# Residue replacements in a minibinder against a Mesorhabditis belari C-type lectin domain-containing protein

Target sequence: MEENAEVERKLSSEIFELKTELTTKATELRAQIEFEKENKTGEIAKLLPNSNRTTTWNLDGWLYLGKTGSWYKAFDQKMTFDEAVAYCGSRQSHLATIHSQEENNFVQKVAKSVNSFDFFWIGLKRNPNKENVFEWMDGSPVDFTNWKPGEPDSNTHAFVRSST

Starting binder, 90 residues: QPPKIILIVGFGFFDDRDDRDDRDDRDDNGIYFMSDETMSRYFPPDTPEDRERNRRAMRILHELERDPEFRKLSFDKEMEIAYDLLDASQ

The two are predicted to dock like this:
Amino acid sequence: MEENAEVERKLSSEIFELKTELTTKATELRAQIEFEKENKTGEIAKLLPNSNRTTTWNLDGWLYLGKTGSWYKAFDQKMTFDEAVAYCGSRQSHLATIHSQEENNFVQKVAKSVNSFDFFWIGLKRNPNKENVFEWMDGSPVDFTNWKPGEPDSNTHAFVRSST
Amino acid sequence: QPPKIILIVGFGFFDDRDDRDDRDDRDDNGIYFMSDETMSRYFPPDTPEDRERNRRAMRILHELERDPEFRKLSFDKEMEIAYDLLDASQ
């Protein structure tokens, strides 16, 4: 084994490890910053009359859907599915699940509010242990499908189109 | 009672500049699927040329989707056909 080749392999491995560590740290820091922003928004809302809590959340880009009792926010960031899942988890949340036509329309409306021409991940994922079984990542039942005809096929992830 | 928080994350298929010329958009929303193979071929768009290519292919796809028979295809097939037509038009 040539000494130069071994040094190059060792350096390449160390560079890869450092890049991976840096990327992981950056993701963690971004998630922590967003979490702290949300905590401060919640603290400010507690200091306001109840009618002003909704206004504070709306100013920060959150939209409320009464049917689900939930607040939704879209992020126009370029993420893979796995990165999007990790991002949501670091914020003690999850990708959207969709259980009705009203919720489907609302999620698309929220997505359009930040980018009217893109695709946005939702939290439906193929079960790795059951062929052709898809599950919401929050464990909720798959009780609304509104899937494109002929969908899904193997190894697919689900999204909504904000441009449609 | 603490609010339920749900996130919606884009994956950057287009530029964030609008290019919507038509106000008569589709009235229904669906849930779409894309295979890992299709994702790896077109996402992320690394250059302005890649983003422009995606935008042109999607205009072709939208025209093809006006035909209900075309919409019966999987989204992966729709994408494949749209990109093939774009390439053939070069």
């Amino acid at each position: 084994m040539e000494e130069n080749a071994e040094v190059e392999r060792k350096l390449s491995s160390e560079i890869f490890e450092l890049k991976t560590e840096l990327t992981t740290k950056a993701t963690e820091l971004r998630a922590q910053i967003e979490f702290e922003k949300e905590n401060k928004t919640g603290e400010i809302a507690k200091l306001l009359p109840n009618s002003n809590r909704t206004t504070t959340w709306n100013l920060d880009g959150w939209l409320y859907l009464g049917k689900t009792g939930s607040w939704y926010k879209a992020f126009d960031q370029k993420m893979t599915f796995d990165e999007a899942v990790a991002y949501c988890g670091s914020r003690q949340s999850h990708l959207a699940t969709i259980h009705s036509q009203e919720e489907n329309n609302f999620v698309q409306k929220v997505a359009k509010s930040v980018n009217s021409f893109d695709f946005f991940w939702i939290g439906l994922k193929r079960n790795p242990n059951k062929e052709n079984v898809f599950e919401w990542m929050d464990g909720s039942p798959v009780d609304f499908t509104n899937w494109k005809p002929g969908e899904p096929d193997s190894n697919t992830h689900a999204f909504v189109r904000s441009s449609t | 009672q603490p609010p339920k928080i749900i996130l919606i994350v884009g994956f950057g298929f287009f530029d964030d500049r609008d290019d919507r010329d038509d106000r008569d958009d589709r009235d229904d929303n669906g849930i779409y699927f894309m295979s890992d193979e299709t994702m790896s071929r077109y996402f992320p768009p690394d250059t302005p040329e890649d983003r422009e290519r995606n935008r042109r292919a999607m205009r072709i796809l939208h025209e093809l989707e006006r035909d209900p028979e075309f919409r019966k295809l999987s989204f992966d097939k729709e994408m494949e056909i749209a990109y093939d037509l774009l390439d053939a038009s070069q």

The binder's first strand runs along target Trp71–Phe75 and His94–Ala96, its second meets target Phe119 and Trp121, and its third pairs with target His157–Phe159. All structures and binding effects are computed, not measured, and may be mistaken.

Each candidate derives from the baseline, the best design so far, and its replacements are retained only where stated. Replaced residues belong to the binder, and their contact partners to the target.

## K72P, S74N and F75E

Lys72 and Ser74 graze Lys148, while Phe75, in helix 4, rests against Phe119, Lys148, Phe159 and Arg161. This candidate is predicted to bind far less tightly than the baseline. No reliable binding arrangement emerges. Losing the aromatic contact or putting proline into helix 3 could be responsible.

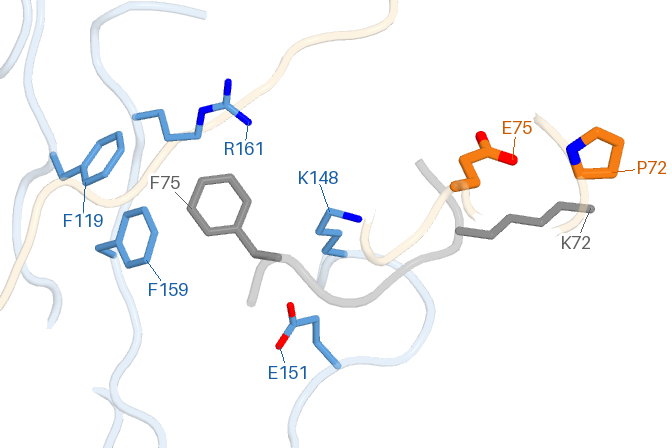
F75E and K72P, overlaid on the earlier pose near target Phe119, Lys148 and Arg161, with old side chains gray, new ones orange and target residues blue. These views use one predicted model apiece and draw its polar contacts as dashes; the text counts only contacts that most of the models share.

## G30H

Loop residue Gly30 only brushes Asn104, Asn146, Phe159 and Val160. Introduced into the baseline, G30H produces a predicted gain in binding. Histidine hydrogen-bonds to Asn146 and lies against Trp147, Lys148 and Pro149, apparently using surface that glycine cannot reach. G30H is carried forward.

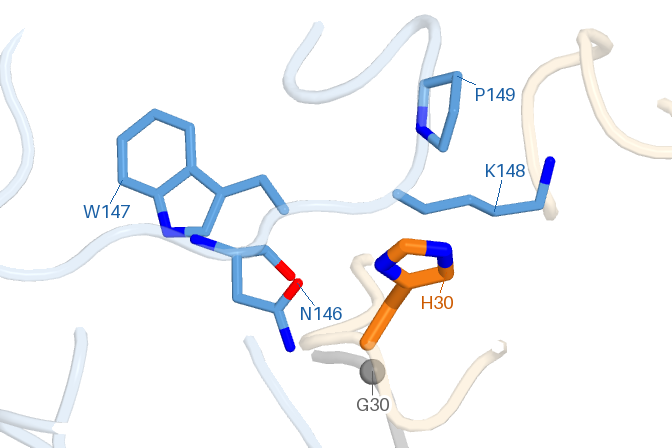
G30H beside target Asn146, Trp147, Lys148 and Pro149.

## V9Y, F14W and M34H

Loop residue Val9 sits among Met79, Ala84 and Leu95; Phe14 touches Phe117 and Asp118; Met34 meets Phe119 and Phe159. When these replacements are modeled, the complex is destabilized. The binder shifts, Tyr9 moves toward Asp76–Lys78, Trp14 loses steady contact, and His34 meets Trp121. Tyrosine may be too large for the valine pocket.

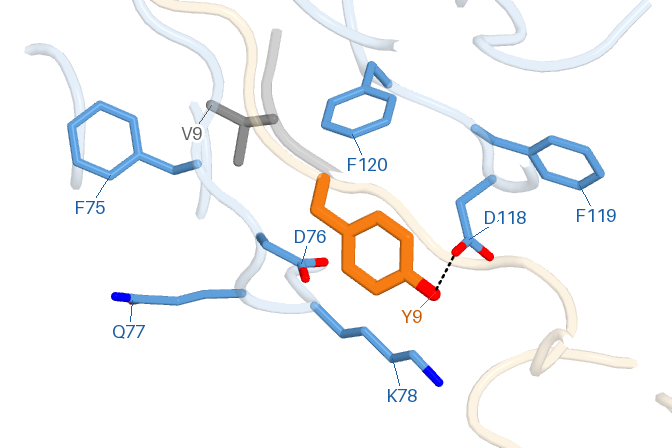
V9Y near target Phe75–Lys78 and Phe120.

## K4Y, G12Y and D22F

Strand residues Lys4 and Gly12 make backbone bonds to Trp71 and Asp118, respectively, while Asp22 has no regular partner. With these replacements, the binder is predicted to hold the target about as firmly. Tyr4 bonds to Ser93, Tyr12 touches Phe119, and Phe22 stays free, suggesting an even exchange of contacts.

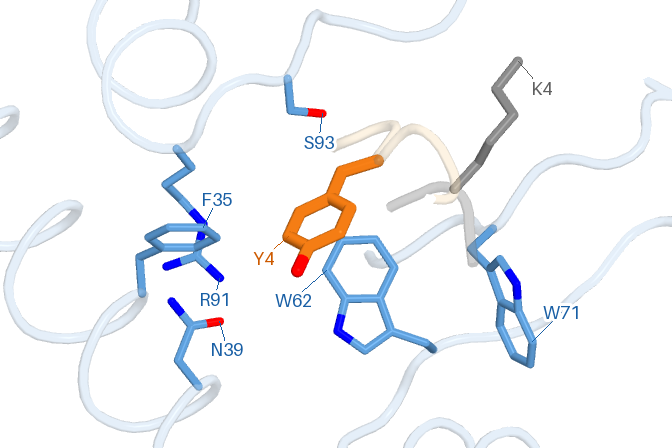
K4Y near target Trp62, Trp71 and Ser93.

## I8V, N29R and E65K

Ile8, in strand 1, nestles among Tyr72, Ala74, Val107, Val110 and Phe120. Asn29 hydrogen-bonds to Asn105 and Gln108, and Glu65 forms a salt bridge with Arg161. When all three are replaced, the modeled complex is weaker. Val8 relocates to Met79, Ala84 and Leu95, Arg29 gives up those side-chain bonds, and Lys65 faces a like charge. Any of these could contribute.

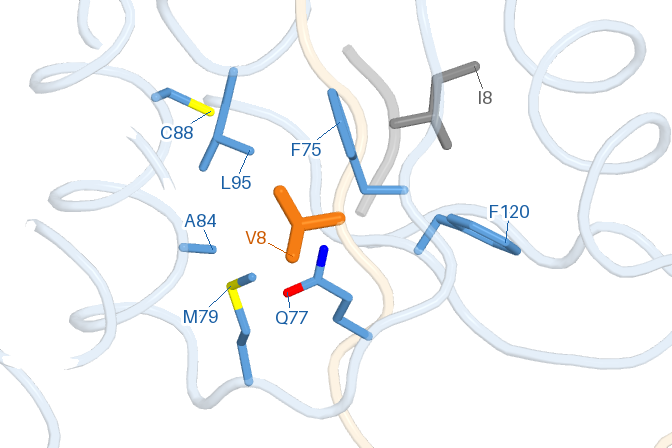
I8V near target Met79, Ala84 and Leu95.

## D19E, M34F and S35D

Asp19 lacks a steady partner, Met34 in strand 3 contacts Phe119 and Phe159, and Ser35 skims Asn155 and Thr156. Together, the replacements lower predicted affinity. Phe34 keeps methionine's partners and both new acids remain peripheral, so the contacts offer no clear explanation.

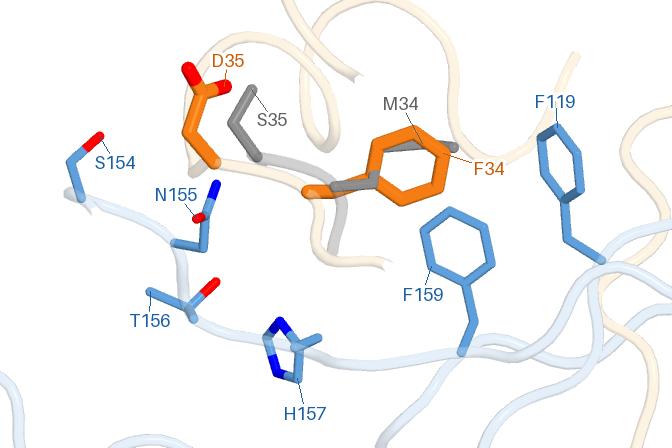
M34F and S35D near target Phe119, Asn155 and Phe159.

## I5Y, L7E and G10P

In strand 1, Ile5 touches Trp57 and Trp62, and Leu7 lies beside Trp62, Arg91 and Ser93. Loop residue Gly10 bonds to the Phe75 backbone. This candidate is predicted to bind more tightly than the baseline.

Tyr5 meets Trp62 and Trp71, Glu7 forms a salt bridge with Arg91 and a hydrogen bond with Ser93, and Pro10 fits against Phe75 and Phe120. Charge pairing, ring contacts and a stiffer loop could each help. All three are carried forward.

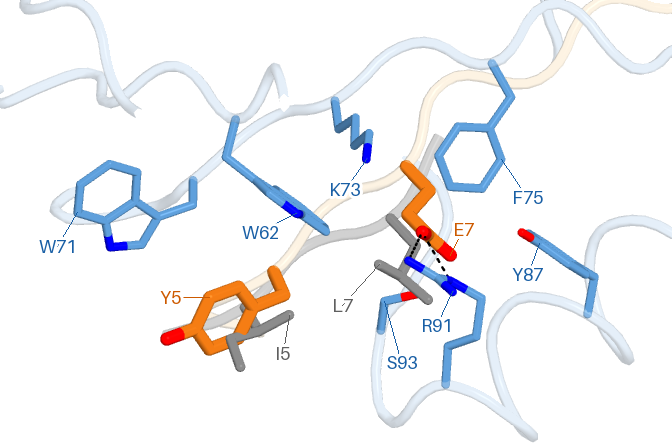
L7E and I5Y near target Trp62, Trp71, Arg91 and Ser93.

## D21Y, R26N and I31Y

Among these loop residues, Asp21 is free, Arg26 bonds to Thr164, and Ile31 contacts Ile122 and Trp147. Introduced into the baseline, the replacements produce a predicted loss in binding. Tyr21 grazes Thr164, Asn26 releases it, and Tyr31 reaches additional residues, including Trp136 and Phe144. Those extra contacts may reflect crowding.

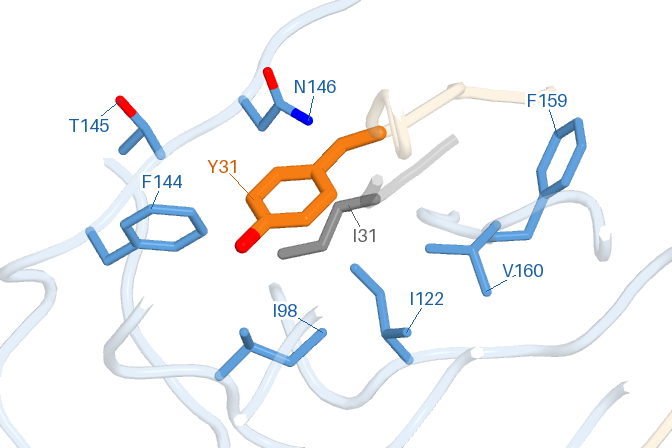
I31Y among target Ile98, Ile122, Phe144 and Val160.

## E63R

Glu63, in helix 2, makes no lasting target contact. When E63R is modeled, the complex is essentially unaffected. Arginine also finds no partner, which probably explains why the charge reversal is tolerated.

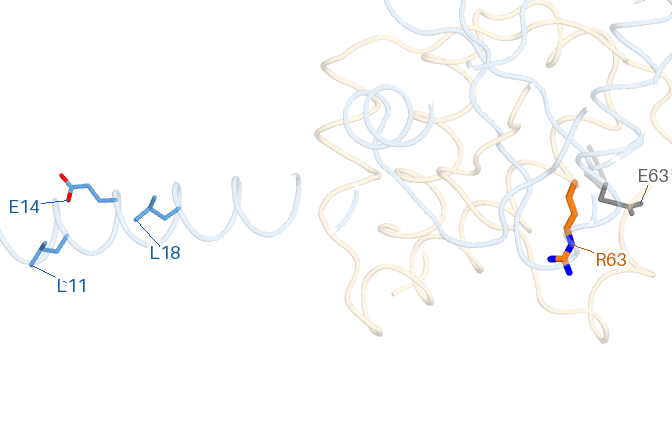
E63R with target Leu11, Glu14 and Leu18.

## F11L

Phe11, in strand 2, sits in an aromatic cluster of Phe119, Phe120, Trp121 and Phe159. With F11L, the binder is expected to hold the target less firmly. Leucine preserves the backbone bond to Phe119 but no longer reaches Phe159, suggesting that this site rewards the ring's size and shape as well as its hydrophobicity.

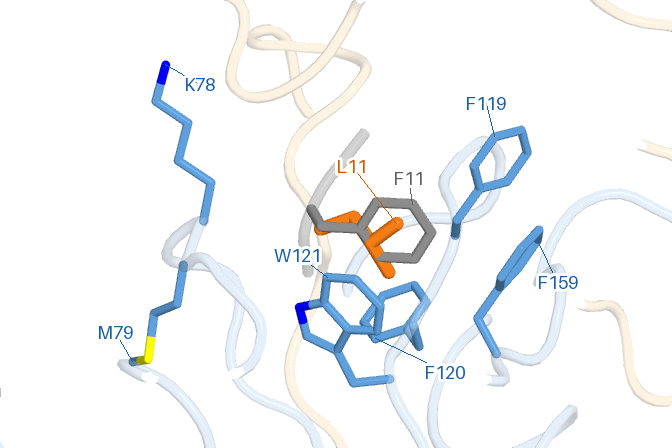
F11L beside target Phe119, Phe120, Trp121 and Phe159.

## F14H

Loop residue Phe14 lies against Phe117–Phe119. When F14H is introduced, the computed complex is about as tight. Histidine retains Phe117 and Asp118 and adds a backbone bond to Ser116, apparently substituting adequately.

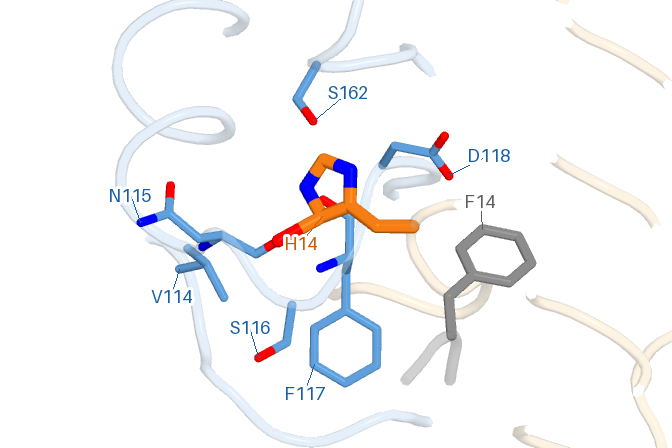
F14H near target Ser116, Phe117 and Asp118.

## P10L, F11L and M34F

Pro10 contacts Phe75, Gln77, Lys78 and Phe120, Phe11 occupies the aromatic cluster, and Met34 borders it. These replacements lower predicted affinity. Leu10 loses Phe75 and Leu11 loses Phe120 and Phe159, while Phe34 retains its partners. F11L, unfavorable alone, probably contributes.

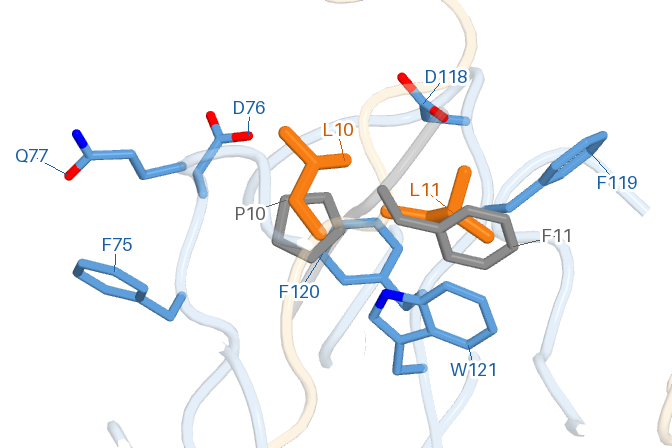
P10L and F11L near target Phe75 and Phe119–Trp121.

## F11D, D21V and D36L

Phe11 fills the aromatic cluster, Asp21 is unengaged, and Asp36, in helix 1, hydrogen-bonds to Thr156 and His157. This candidate is expected to bind far less tightly than the baseline. The binder shifts, Asp11 largely disengages, Val21 remains free, and Leu36 trades hydrogen bonds for contact with Trp121. Both a charge among aromatic rings and the lost bonds are plausible costs.

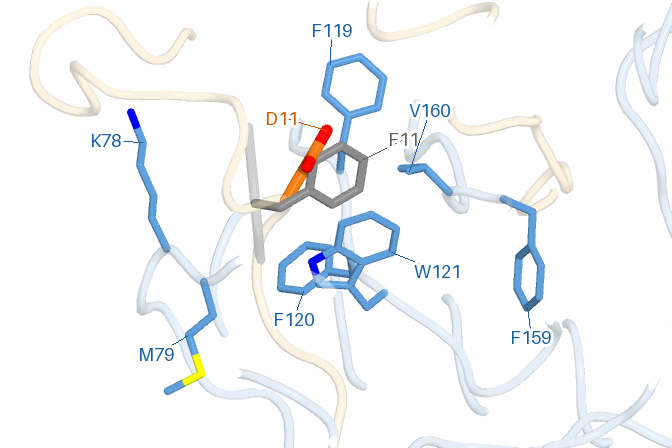
F11D near target Phe119, Trp121 and Phe159.

## F14E

Phe14 contacts Phe117–Phe119 in the baseline. Introducing F14E produces little net change in predicted binding. Glutamate has no persistent partner, implying that this ring contributes little despite its contacts.

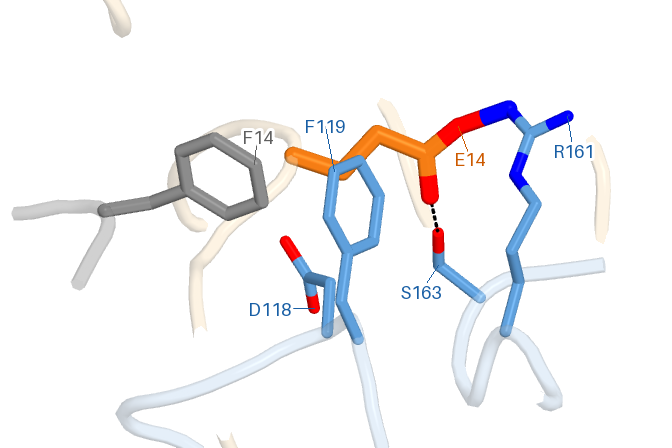
F14E with target Asp118, Phe119, Arg161 and Ser163.

## F14Y, L61Y and I81L

Phe14 rests on Phe117–Phe119, Leu61 in helix 2 just reaches Arg161, and Ile81 in helix 4 has no steady partner. When these replacements are modeled, the complex is stabilized. Tyr14 adds contact with Ser163 and a backbone bond to Ser116, Tyr61 touches Phe119 and hydrogen-bonds to Arg161, and Leu81 stays free. Given the tolerance at position 14, Tyr61 is a plausible contributor, though it is not tested alone. All three are carried forward.

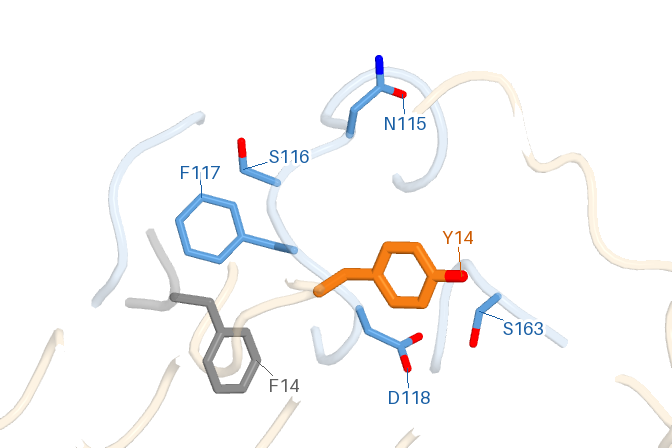
F14Y near target Ser116, Phe117, Asp118 and Ser163.

## E7R, D36G and R71T

Glu7 pairs with Arg91, Asp36 bonds to Thr156 and His157, and Arg71, in helix 3, makes a backbone bond to Lys148. When all three are replaced, the predicted complex is much weaker. The binder cannot be placed with confidence. Repulsion from target Arg91 and loss of the aspartate's hydrogen bonds are possible causes.

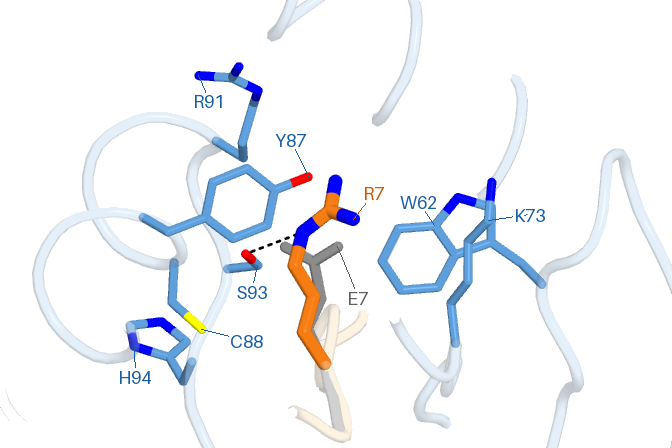
E7R near target Trp62, Tyr87, Arg91 and Ser93.

## I6V, F33D and E78D

Ile6 touches Tyr72, His94 and Ala96. Phe33, in strand 3, lodges among Leu124, Phe134, Trp147 and Pro152, and Glu78 pairs with Lys148. These replacements sharply lower predicted affinity. Val6 loses His94, Asp78 loses the salt bridge, and Asp33 sheds hydrophobic contacts while approaching acidic Glu151 and Asp153. Its new hydrogen bonds apparently cannot offset the combined losses.

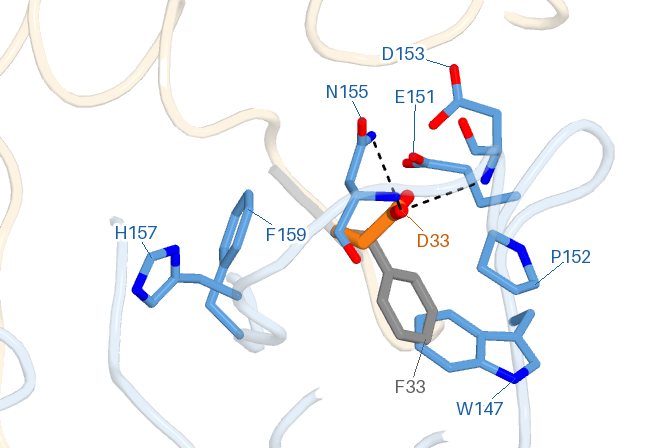
F33D near target Trp147, Glu151, Asp153 and Asn155.

## Final design and target preferences

The best design combines I5Y, L7E, G10P, F14Y, G30H, L61Y and I81L. It has a confidently modeled interface and is predicted to bind far better than the starting binder.

Final sequence: QPPKYIEIVPFGFYDDRDDRDDRDDRDDNHIYFMSDETMSRYFPPDTPEDRERNRRAMRIYHELERDPEFRKLSFDKEMELAYDLLDASQ

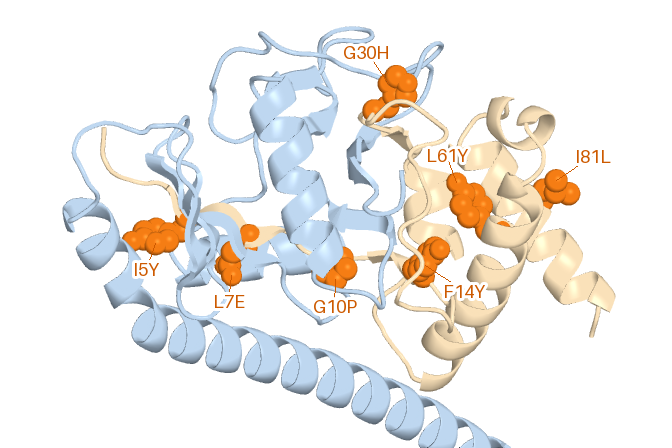
The final complex, with the target pale blue, the binder pale orange and replaced side chains as orange spheres.

The predictions favor backbone pairing supported by well-fitted hydrophobic side chains: aliphatic residues at binder positions 6, 8, 9 and 31, phenylalanine at 11 and 33, and methionine at 34. Around these, they favor binder Glu7, Glu65 and Glu78 opposite target Arg91, Arg161 and Lys148, respectively, and binder Asp36 beside target Thr156 and His157. The binder's Tyr5, Pro10, His30, Tyr61 and Phe75 add ring contacts.

Single replacements support His30 and Phe11 and suggest tolerance at positions 14 and 63; the other preferences are inferred from grouped replacements. The predictions argue against acids at binder positions 11, 33 and 75, bulkier rings at 9, 31 and 34, and positive charges facing the target's arginines.